Engineer: The target is cystatin-B from Percomorphaceae: MPNQTHRCCGGTSEVKPADQKIQDIADSVKSQVEEKAGKKYCKFLVKSYKSQVVAGTNFFMKVSVSLKEDHIHVRVFQGLPHTGGALEVHGLQESKSHHDPIEYF

The starting antibody Fv, numbered sequentially along each chain, is: VH: EVQLQQSGAELVKPGASVKLSCTASGFSIRVHQIHWVKQRPEQGLEWIGRIYLSEDYLKYDPKFQGKATITADTSSNAAYLQLSSLTSEDTAVYFCARIDTRSAYWGQGTLVTVSS VL: DIVLTQSPASLAVSLGQRATISCRASESVYYRGYNLLHWYQQKPGQPPKLLIYRASNLDSGIPTRFSGSGSRTDFTLTINPVEADDVATYYCQQLKSALFAFGGGTKLEIK

A model of the two together, with the target as the first chain:
Amino acid sequence: MPNQTHRCCGGTSEVKPADQKIQDIADSVKSQVEEKAGKKYCKFLVKSYKSQVVAGTNFFMKVSVSLKEDHIHVRVFQGLPHTGGALEVHGLQESKSHHDPIEYF
Amino acid sequence: EVQLQQSGAELVKPGASVKLSCTASGFSIRVHQIHWVKQRPEQGLEWIGRIYLSEDYLKYDPKFQGKATITADTSSNAAYLQLSSLTSEDTAVYFCARIDTRSAYWGQGTLVTVSS
Amino acid sequence: DIVLTQSPASLAVSLGQRATISCRASESVYYRGYNLLHWYQQKPGQPPKLLIYRASNLDSGIPTRFSGSGSRTDFTLTINPVEADDVATYYCQQLKSALFAFGGGTKLEIK
């Protein structure tokens, strides 16, 4: 099975609409995001995401975080099942709008 | 406020089976690993196995193969441990836990007493 | 699978003194920049309580008199100063292997 080091520069998926699995992931890392951002969010709704296969999976999520539709982009790493890894926030881009495309970061 | 609420104590006869429940609140069991751990009276912690639904991943310590069966149900947000062919060696407290590399949350434990 | 050996099995420490508990792994628990080892405290009748995650990170709400150190195969939990509330059994746990494992435990008493 190829390792992420030889495939880590592969493309992300097409943009996908949020589903319950991705929202469950977002909810479980909300506090990590808030800690990194230095603020609390009253809304934390995933609008869309891309995924990328690495030794695990990176999720690049567009998250609506206010009633005024302020957005952030969050990268969450999910490790391979047998490693015992956590869902970890690996990147955060603040001050986004609903029309900002999800990019690598 | 992650919580794991376990079912009540069980008093069972040798040779029977028992099914213990672990209901999660504050998170979805779909995207987290739920572990089961055994602790005999006055003894240490023994890892039984884990279930990870979103990845169709289920793993047991070889010592518990054939003894323990771990299942889960997203509609009830609960995980289960079934113990079969009970003997006095199965008398213990059984914990469920959400454990990952950054955190661990434990249920209160369920005492199973196997009396002859 | 990875076997964890804790020492000592029990120790008695005077209030206000330093307690040191060792955990040795049969192979490295280092993975992708982190030592995948947790420390727990367990009091009778209670579930284990996480103290230290990934060898050296203090869990939220845990007093700073608890600290963890070590790398790869050799790890130490330090309690300084020891207080009466610290009477408990302490366990290490590795999360590197597909088969998780706990150390045998170390019982701390006040002498």

Analyst: All structures and binding effects discussed here are computed predictions rather than measurements.

Engineer: The first candidate combines heavy-chain mutations H:R50I, H:S54V, H:E55P and H:D100S. H:Arg50 hydrogen-bonds to target His82's backbone, H:Ser54 touches target Lys21, H:Glu55 salt-bridges that lysine and meets target Pro81, and H:Asp100 contacts target Ala86. Tighter or looser binding?

Analyst: Predicted looser, with no reliable pose, so the starting design remains our template. The four mutations' effects can't be separated.

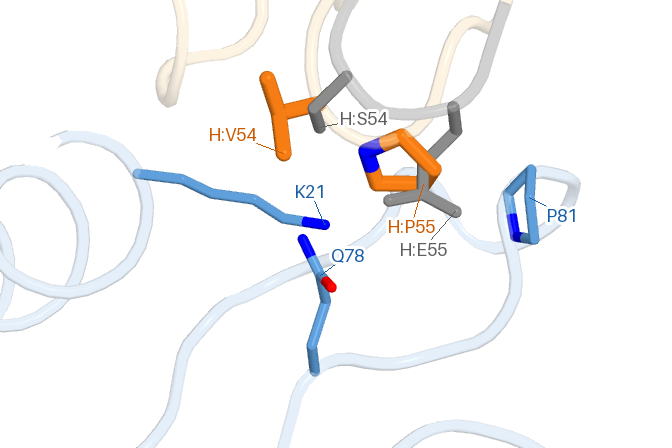
H:E55P and H:S54V, with old side chains gray, new ones orange, and target Lys21, Gln78 and Pro81 blue. Throughout, dashed lines are the polar contacts of just the one model drawn; the text follows the consensus of the predictions, so the two can differ.

Engineer: H:Ser28 hydrogen-bonds to target Asp24, and light-chain L:Tyr31 rests against target Thr83. What is expected from H:S28N with L:Y31H?

Analyst: Probably unchanged binding, so the template stays. Both replacements touch the same partners, and the lost hydrogen bond seems dispensable.

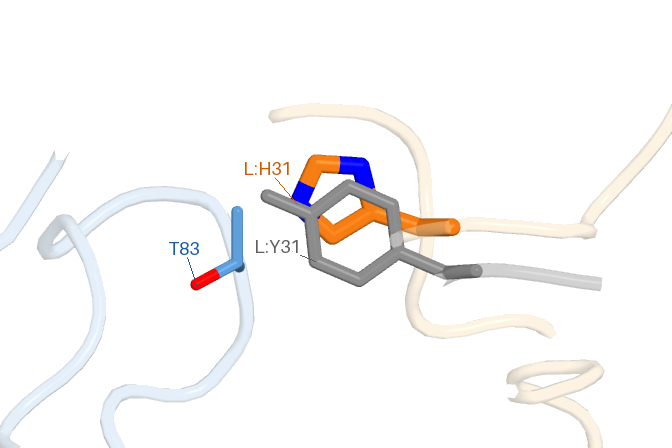
L:Y31H beside target Thr83.

Engineer: H:Val31 lies against target Asp24 and Ile25, while H:Thr101 grazes target Ala86 and Glu88. Could H:V31T with H:T101S boost affinity?

Analyst: No, predicted binding falls, and no dependable pose emerges. A hydroxyl may suit that helical patch less than valine's methyl, though neither mutation is isolated.

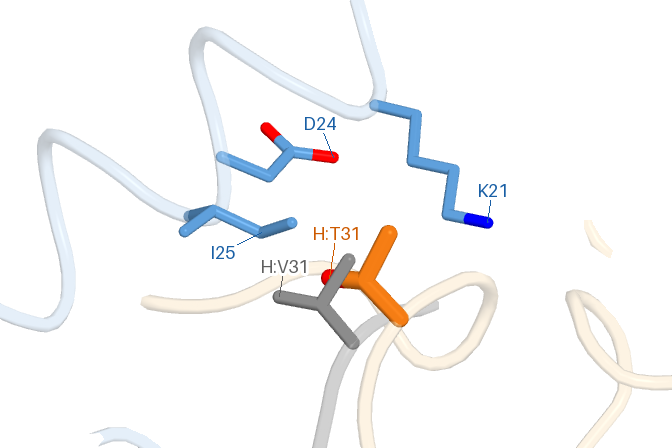
H:V31T near target Lys21, Asp24 and Ile25.

Engineer: How do H:T101G and L:F100W affect recognition? Like H:Thr101, L:Phe100 makes only glancing contact, in its case with target Gly84.

Analyst: Predicted recognition improves, making this the template. L:Trp100 covers target Thr83 and Gly84 and hydrogen-bonds to target His82's backbone. H:Gly101 contacts little, and H:Val31 gains target Lys21. The larger indole, with its NH donor, plausibly helps, but the glycine may contribute.

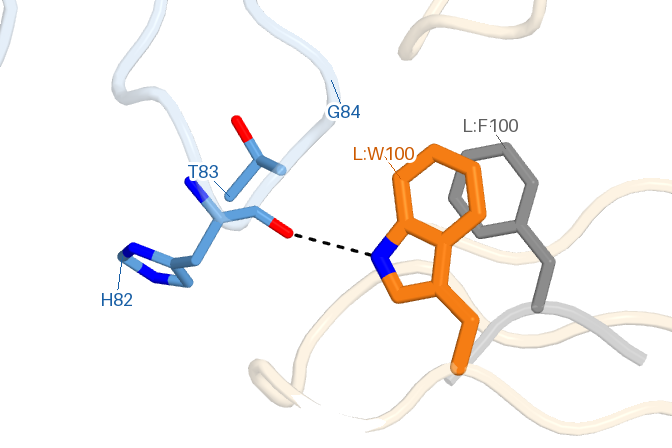
L:F100W with target His82, Thr83 and Gly84.

Engineer: Next come H:S28P, H:D100H, L:R32L and L:Y34L. H:Ser28 bonds to target Asp24, H:Asp100 meets target Gly84 and Ala86, L:Arg32 contacts target Ala55, and L:Tyr34 skims target Glu88. Tighter or looser?

Analyst: Looser, by prediction. H:Pro28 and H:His100 preserve packing, but the hydrogen bond goes and both leucines contact little or nothing. Contacts elsewhere with target Pro81, His82 and Ala86 also disappear, suggesting a broader loosening.

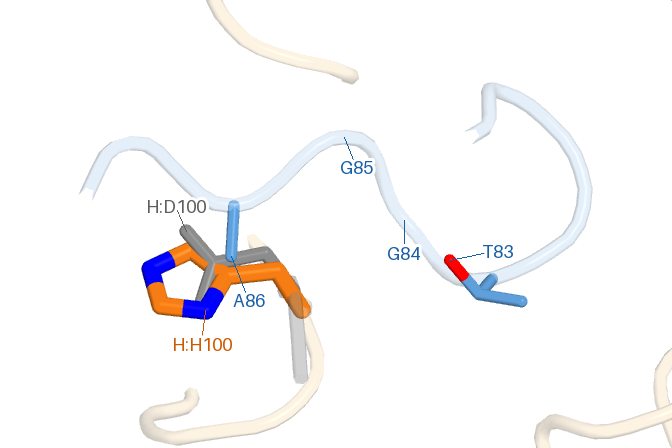
H:D100H beside target Thr83 through Ala86.

Engineer: What should we expect from H:R30N, H:H32N, H:I99H and L:R32L? H:Arg30 salt-bridges target Asp24, H:His32 meets target Ser28, H:Ile99 grazes target Gly84, and L:Arg32 touches target Ala55.

Analyst: Probably greatly diminished binding, without a credible pose. Losing the charge pair on the helix could matter, as could the other mutations.

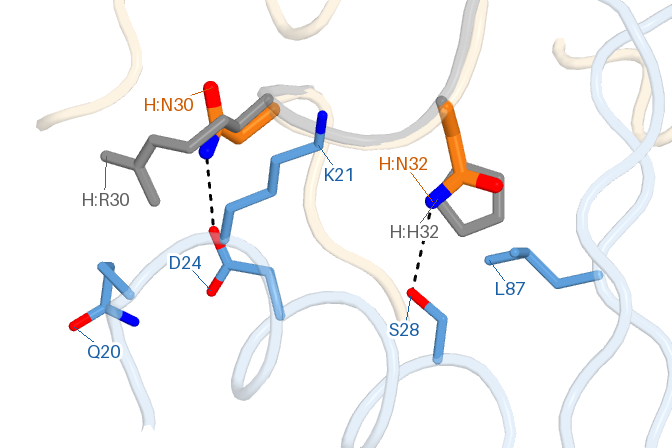
H:R30N and H:H32N near target Gln20, Lys21, Asp24 and Ser28.

Engineer: Could H:S28R, H:Y52D, H:E55W and H:R102W boost affinity? Currently H:Ser28 bonds to target Asp24, and H:Tyr52 bonds to target Gln78 while touching Pro81 and Gly85. H:Glu55 engages target Lys21 and Pro81, and H:Arg102 meets target Ala86 and Glu88.

Analyst: Yes, predicted binding rises, and all four enter the template. H:Trp55 spreads across target Gly56 and Gln78 through Pro81, hydrogen-bonding to Gly79's backbone. H:Trp102 bonds to target Glu88, and H:Ser54 now bonds to target Lys21 and Gln78. H:Arg28 still touches target Asp24, while H:Asp52 hardly reaches the target. Broad tryptophan packing may outweigh the lost salt bridge and tyrosine contacts, but no mutation earns sole credit.

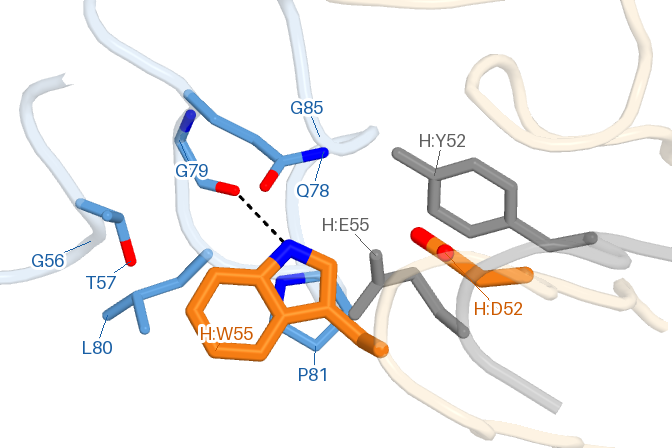
H:E55W and H:Y52D with target Gly56, Gln78 through Pro81, and Gly85.

Engineer: H:Tyr57 leans on target Pro81, and L:Leu95 brushes target His82 and Thr83. What happens to recognition with H:Y57R and L:L95V?

Analyst: Modelled recognition suffers. L:Val95 stays peripheral, H:Arg57 scarcely reaches the proline, and H:Arg50 loses its bond to target His82. Aromatic rings stack well on proline, so losing tyrosine is a plausible cause.

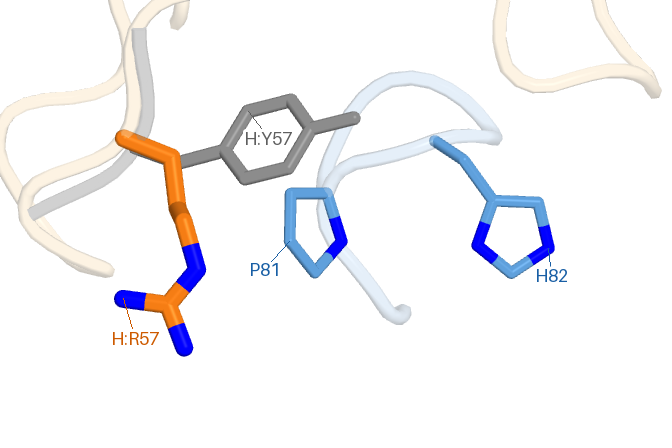
H:Y57R beside target Pro81 and His82.

Engineer: H:Gln33 hydrogen-bonds to target Pro81's backbone and touches target Gly84. Tighter or looser after H:Q33L alone?

Analyst: Predicted much looser, with no trustworthy pose. Leucine can't donate a hydrogen bond, which suggests the glutamine amide anchors this loop.

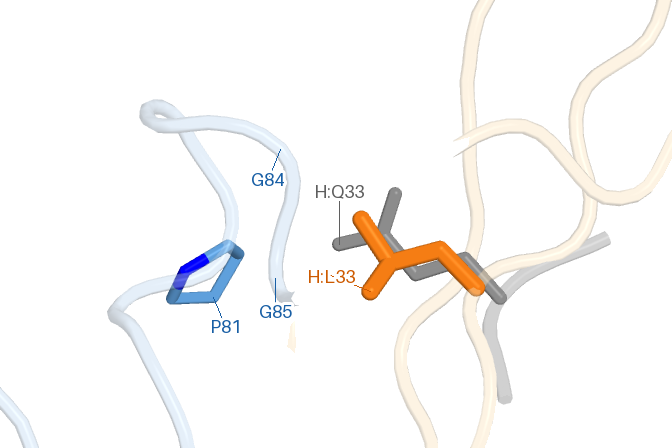
H:Q33L near target Pro81, Gly84 and Gly85.

Engineer: What is expected from L:L95I, where leucine only skims target His82 and Thr83?

Analyst: Probably unchanged binding, so leucine stays. Isoleucine makes the same faint contacts, consistent with a conservative swap at the margin.

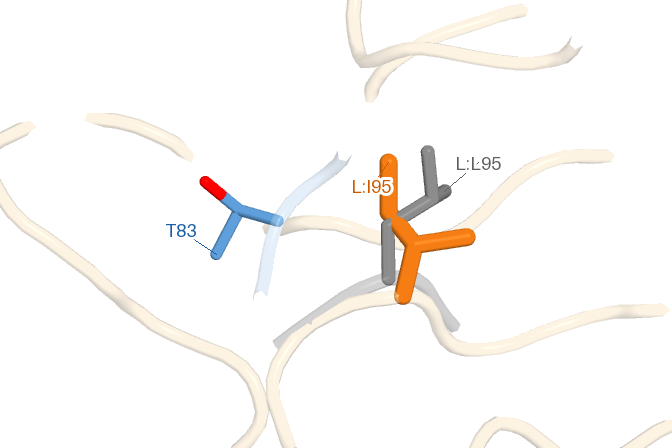
L:L95I beside target Thr83.

Engineer: H:Arg50 now bonds to the backbones of target Pro81 and His82 and packs against that histidine. Could H:R50P boost affinity?

Analyst: Yes, computed binding improves, and this becomes the template. H:Pro50 makes no lasting target contact, but H:Tyr57 regains target His82. The contacts don't fully explain the gain; perhaps removing a bulky, charged side chain lets the target loop settle.

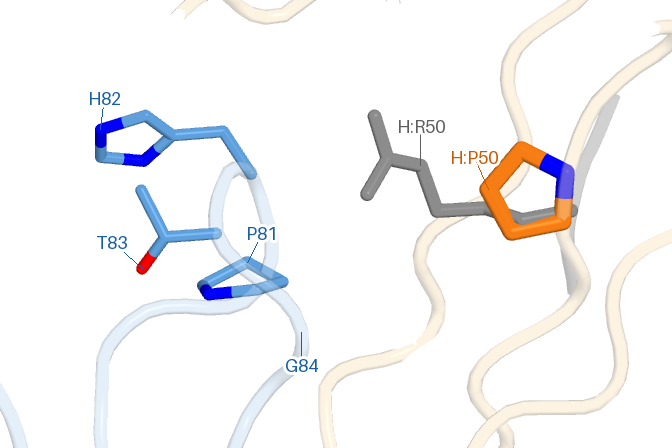
H:R50P with target Pro81 through Gly84.

Engineer: L:Tyr34 has no stable target contact. Does L:Y34F affect recognition?

Analyst: Predicted recognition looks essentially the same, and the template stands. Phenylalanine also stays clear, so the hydroxyl appears unimportant.

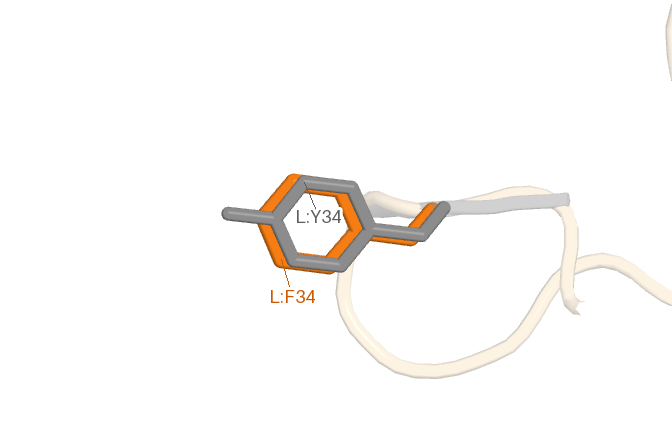
L:Y34F, with no target residue near enough to draw.

Engineer: Pair L:Y34F with L:Y31D, replacing the ring against target Thr83. Tighter or looser?

Analyst: Neither, really, in the predictions, so both tyrosines stay. L:Asp31 only grazes the threonine and L:Phe34 remains apart, suggesting that ring contact contributes little.

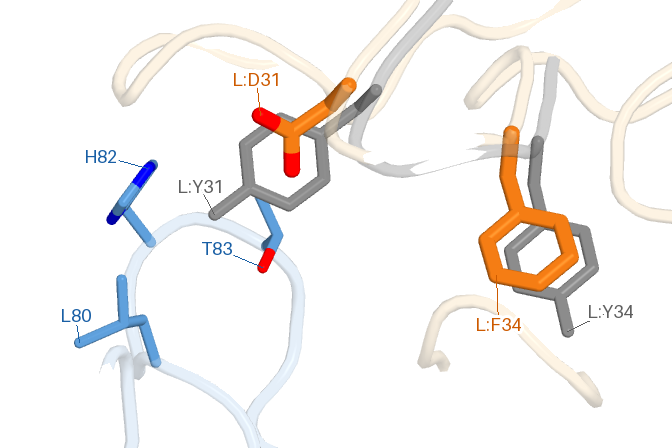
L:Y31D and L:Y34F with target Leu80, His82 and Thr83.

Engineer: What is expected from H:R28K, H:S54I, H:Y57R and H:G101M? H:Arg28 touches target Asp24, H:Ser54 bonds to target Lys21 and Gln78, H:Tyr57 covers target Pro81 and His82, and H:Gly101 brushes target Thr83.

Analyst: Probably sharply diminished binding, with no convincing pose. Losing serine's hydroxyl, losing the ring or crowding by methionine could each contribute.

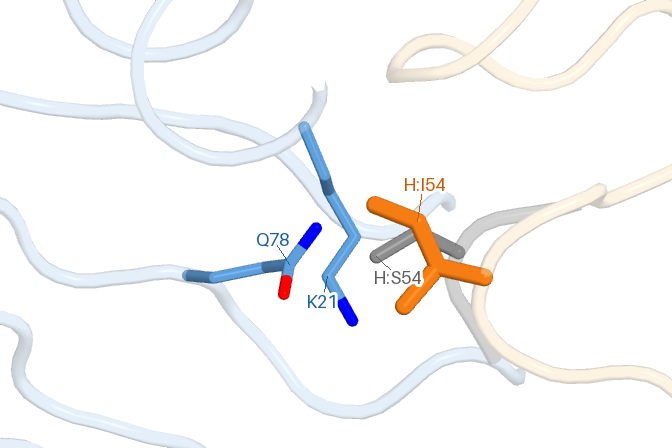
H:S54I near target Lys21 and Gln78.

Engineer: Could H:Y57I alone boost affinity, replacing that ring against target Pro81 and His82?

Analyst: No, predicted binding drops greatly. H:Ile57 keeps the proline but loses the histidine. H:Ser54 also loses its bond to target Lys21, and H:Trp55 loses target Gly56 and Gln78. The flat ring may brace its neighbours in a way branched isoleucine cannot.

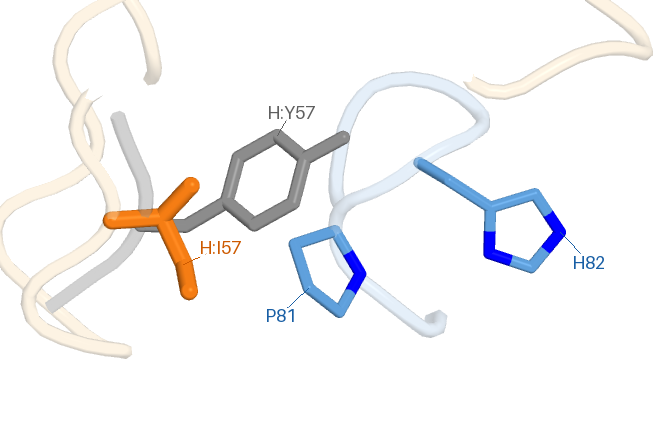
H:Y57I beside target Pro81 and His82.

Engineer: Which candidate is best overall?

Analyst: The one carrying H:S28R, H:R50P, H:Y52D, H:E55W, H:T101G, H:R102W and L:F100W. It is predicted to bind far better than the start, with a confidently modelled interface: VH: EVQLQQSGAELVKPGASVKLSCTASGFRIRVHQIHWVKQRPEQGLEWIGPIDLSWDYLKYDPKFQGKATITADTSSNAAYLQLSSLTSEDTAVYFCARIDGWSAYWGQGTLVTVSS VL: DIVLTQSPASLAVSLGQRATISCRASESVYYRGYNLLHWYQQKPGQPPKLLIYRASNLDSGIPTRFSGSGSRTDFTLTINPVEADDVATYYCQQLKSALWAFGGGTKLEIK

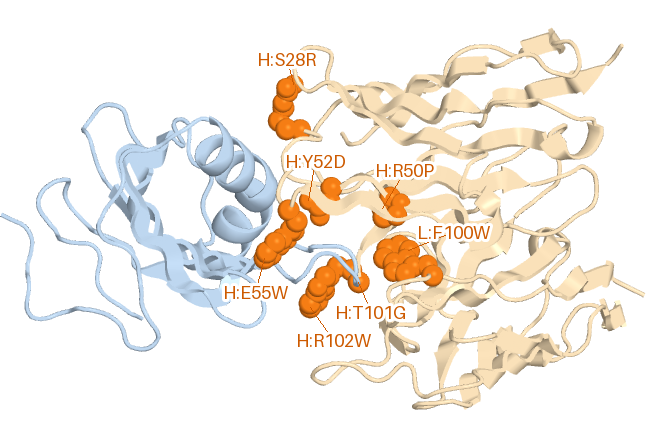
The final complex, with the target pale blue, the binder pale orange and mutated side chains as orange spheres.

Engineer: What does this target want from a binder?

Analyst: The predictions favor aromatic packing and backbone hydrogen bonds along target Gln78 through Gly84. Single mutations support an amide at H:33, an aromatic ring at H:57, and proline over arginine at H:50. Tryptophans at H:55 and L:100 along that stretch, and at H:102 against target Glu88, are favored, though only in combinations.

On the target helix, the predictions more tentatively favor keeping positive H:Arg30 by Asp24, nonpolar H:Val31 by Ile25, H:His32 by Ser28 and small, polar H:Ser54 by Lys21. Positions H:28, L:31, L:34 and L:95 tolerate some change. Above all, avoid trading H:Gln33 or H:Tyr57 for aliphatic side chains, since hydrophobicity alone appears to replace neither the hydrogen bond nor the ring.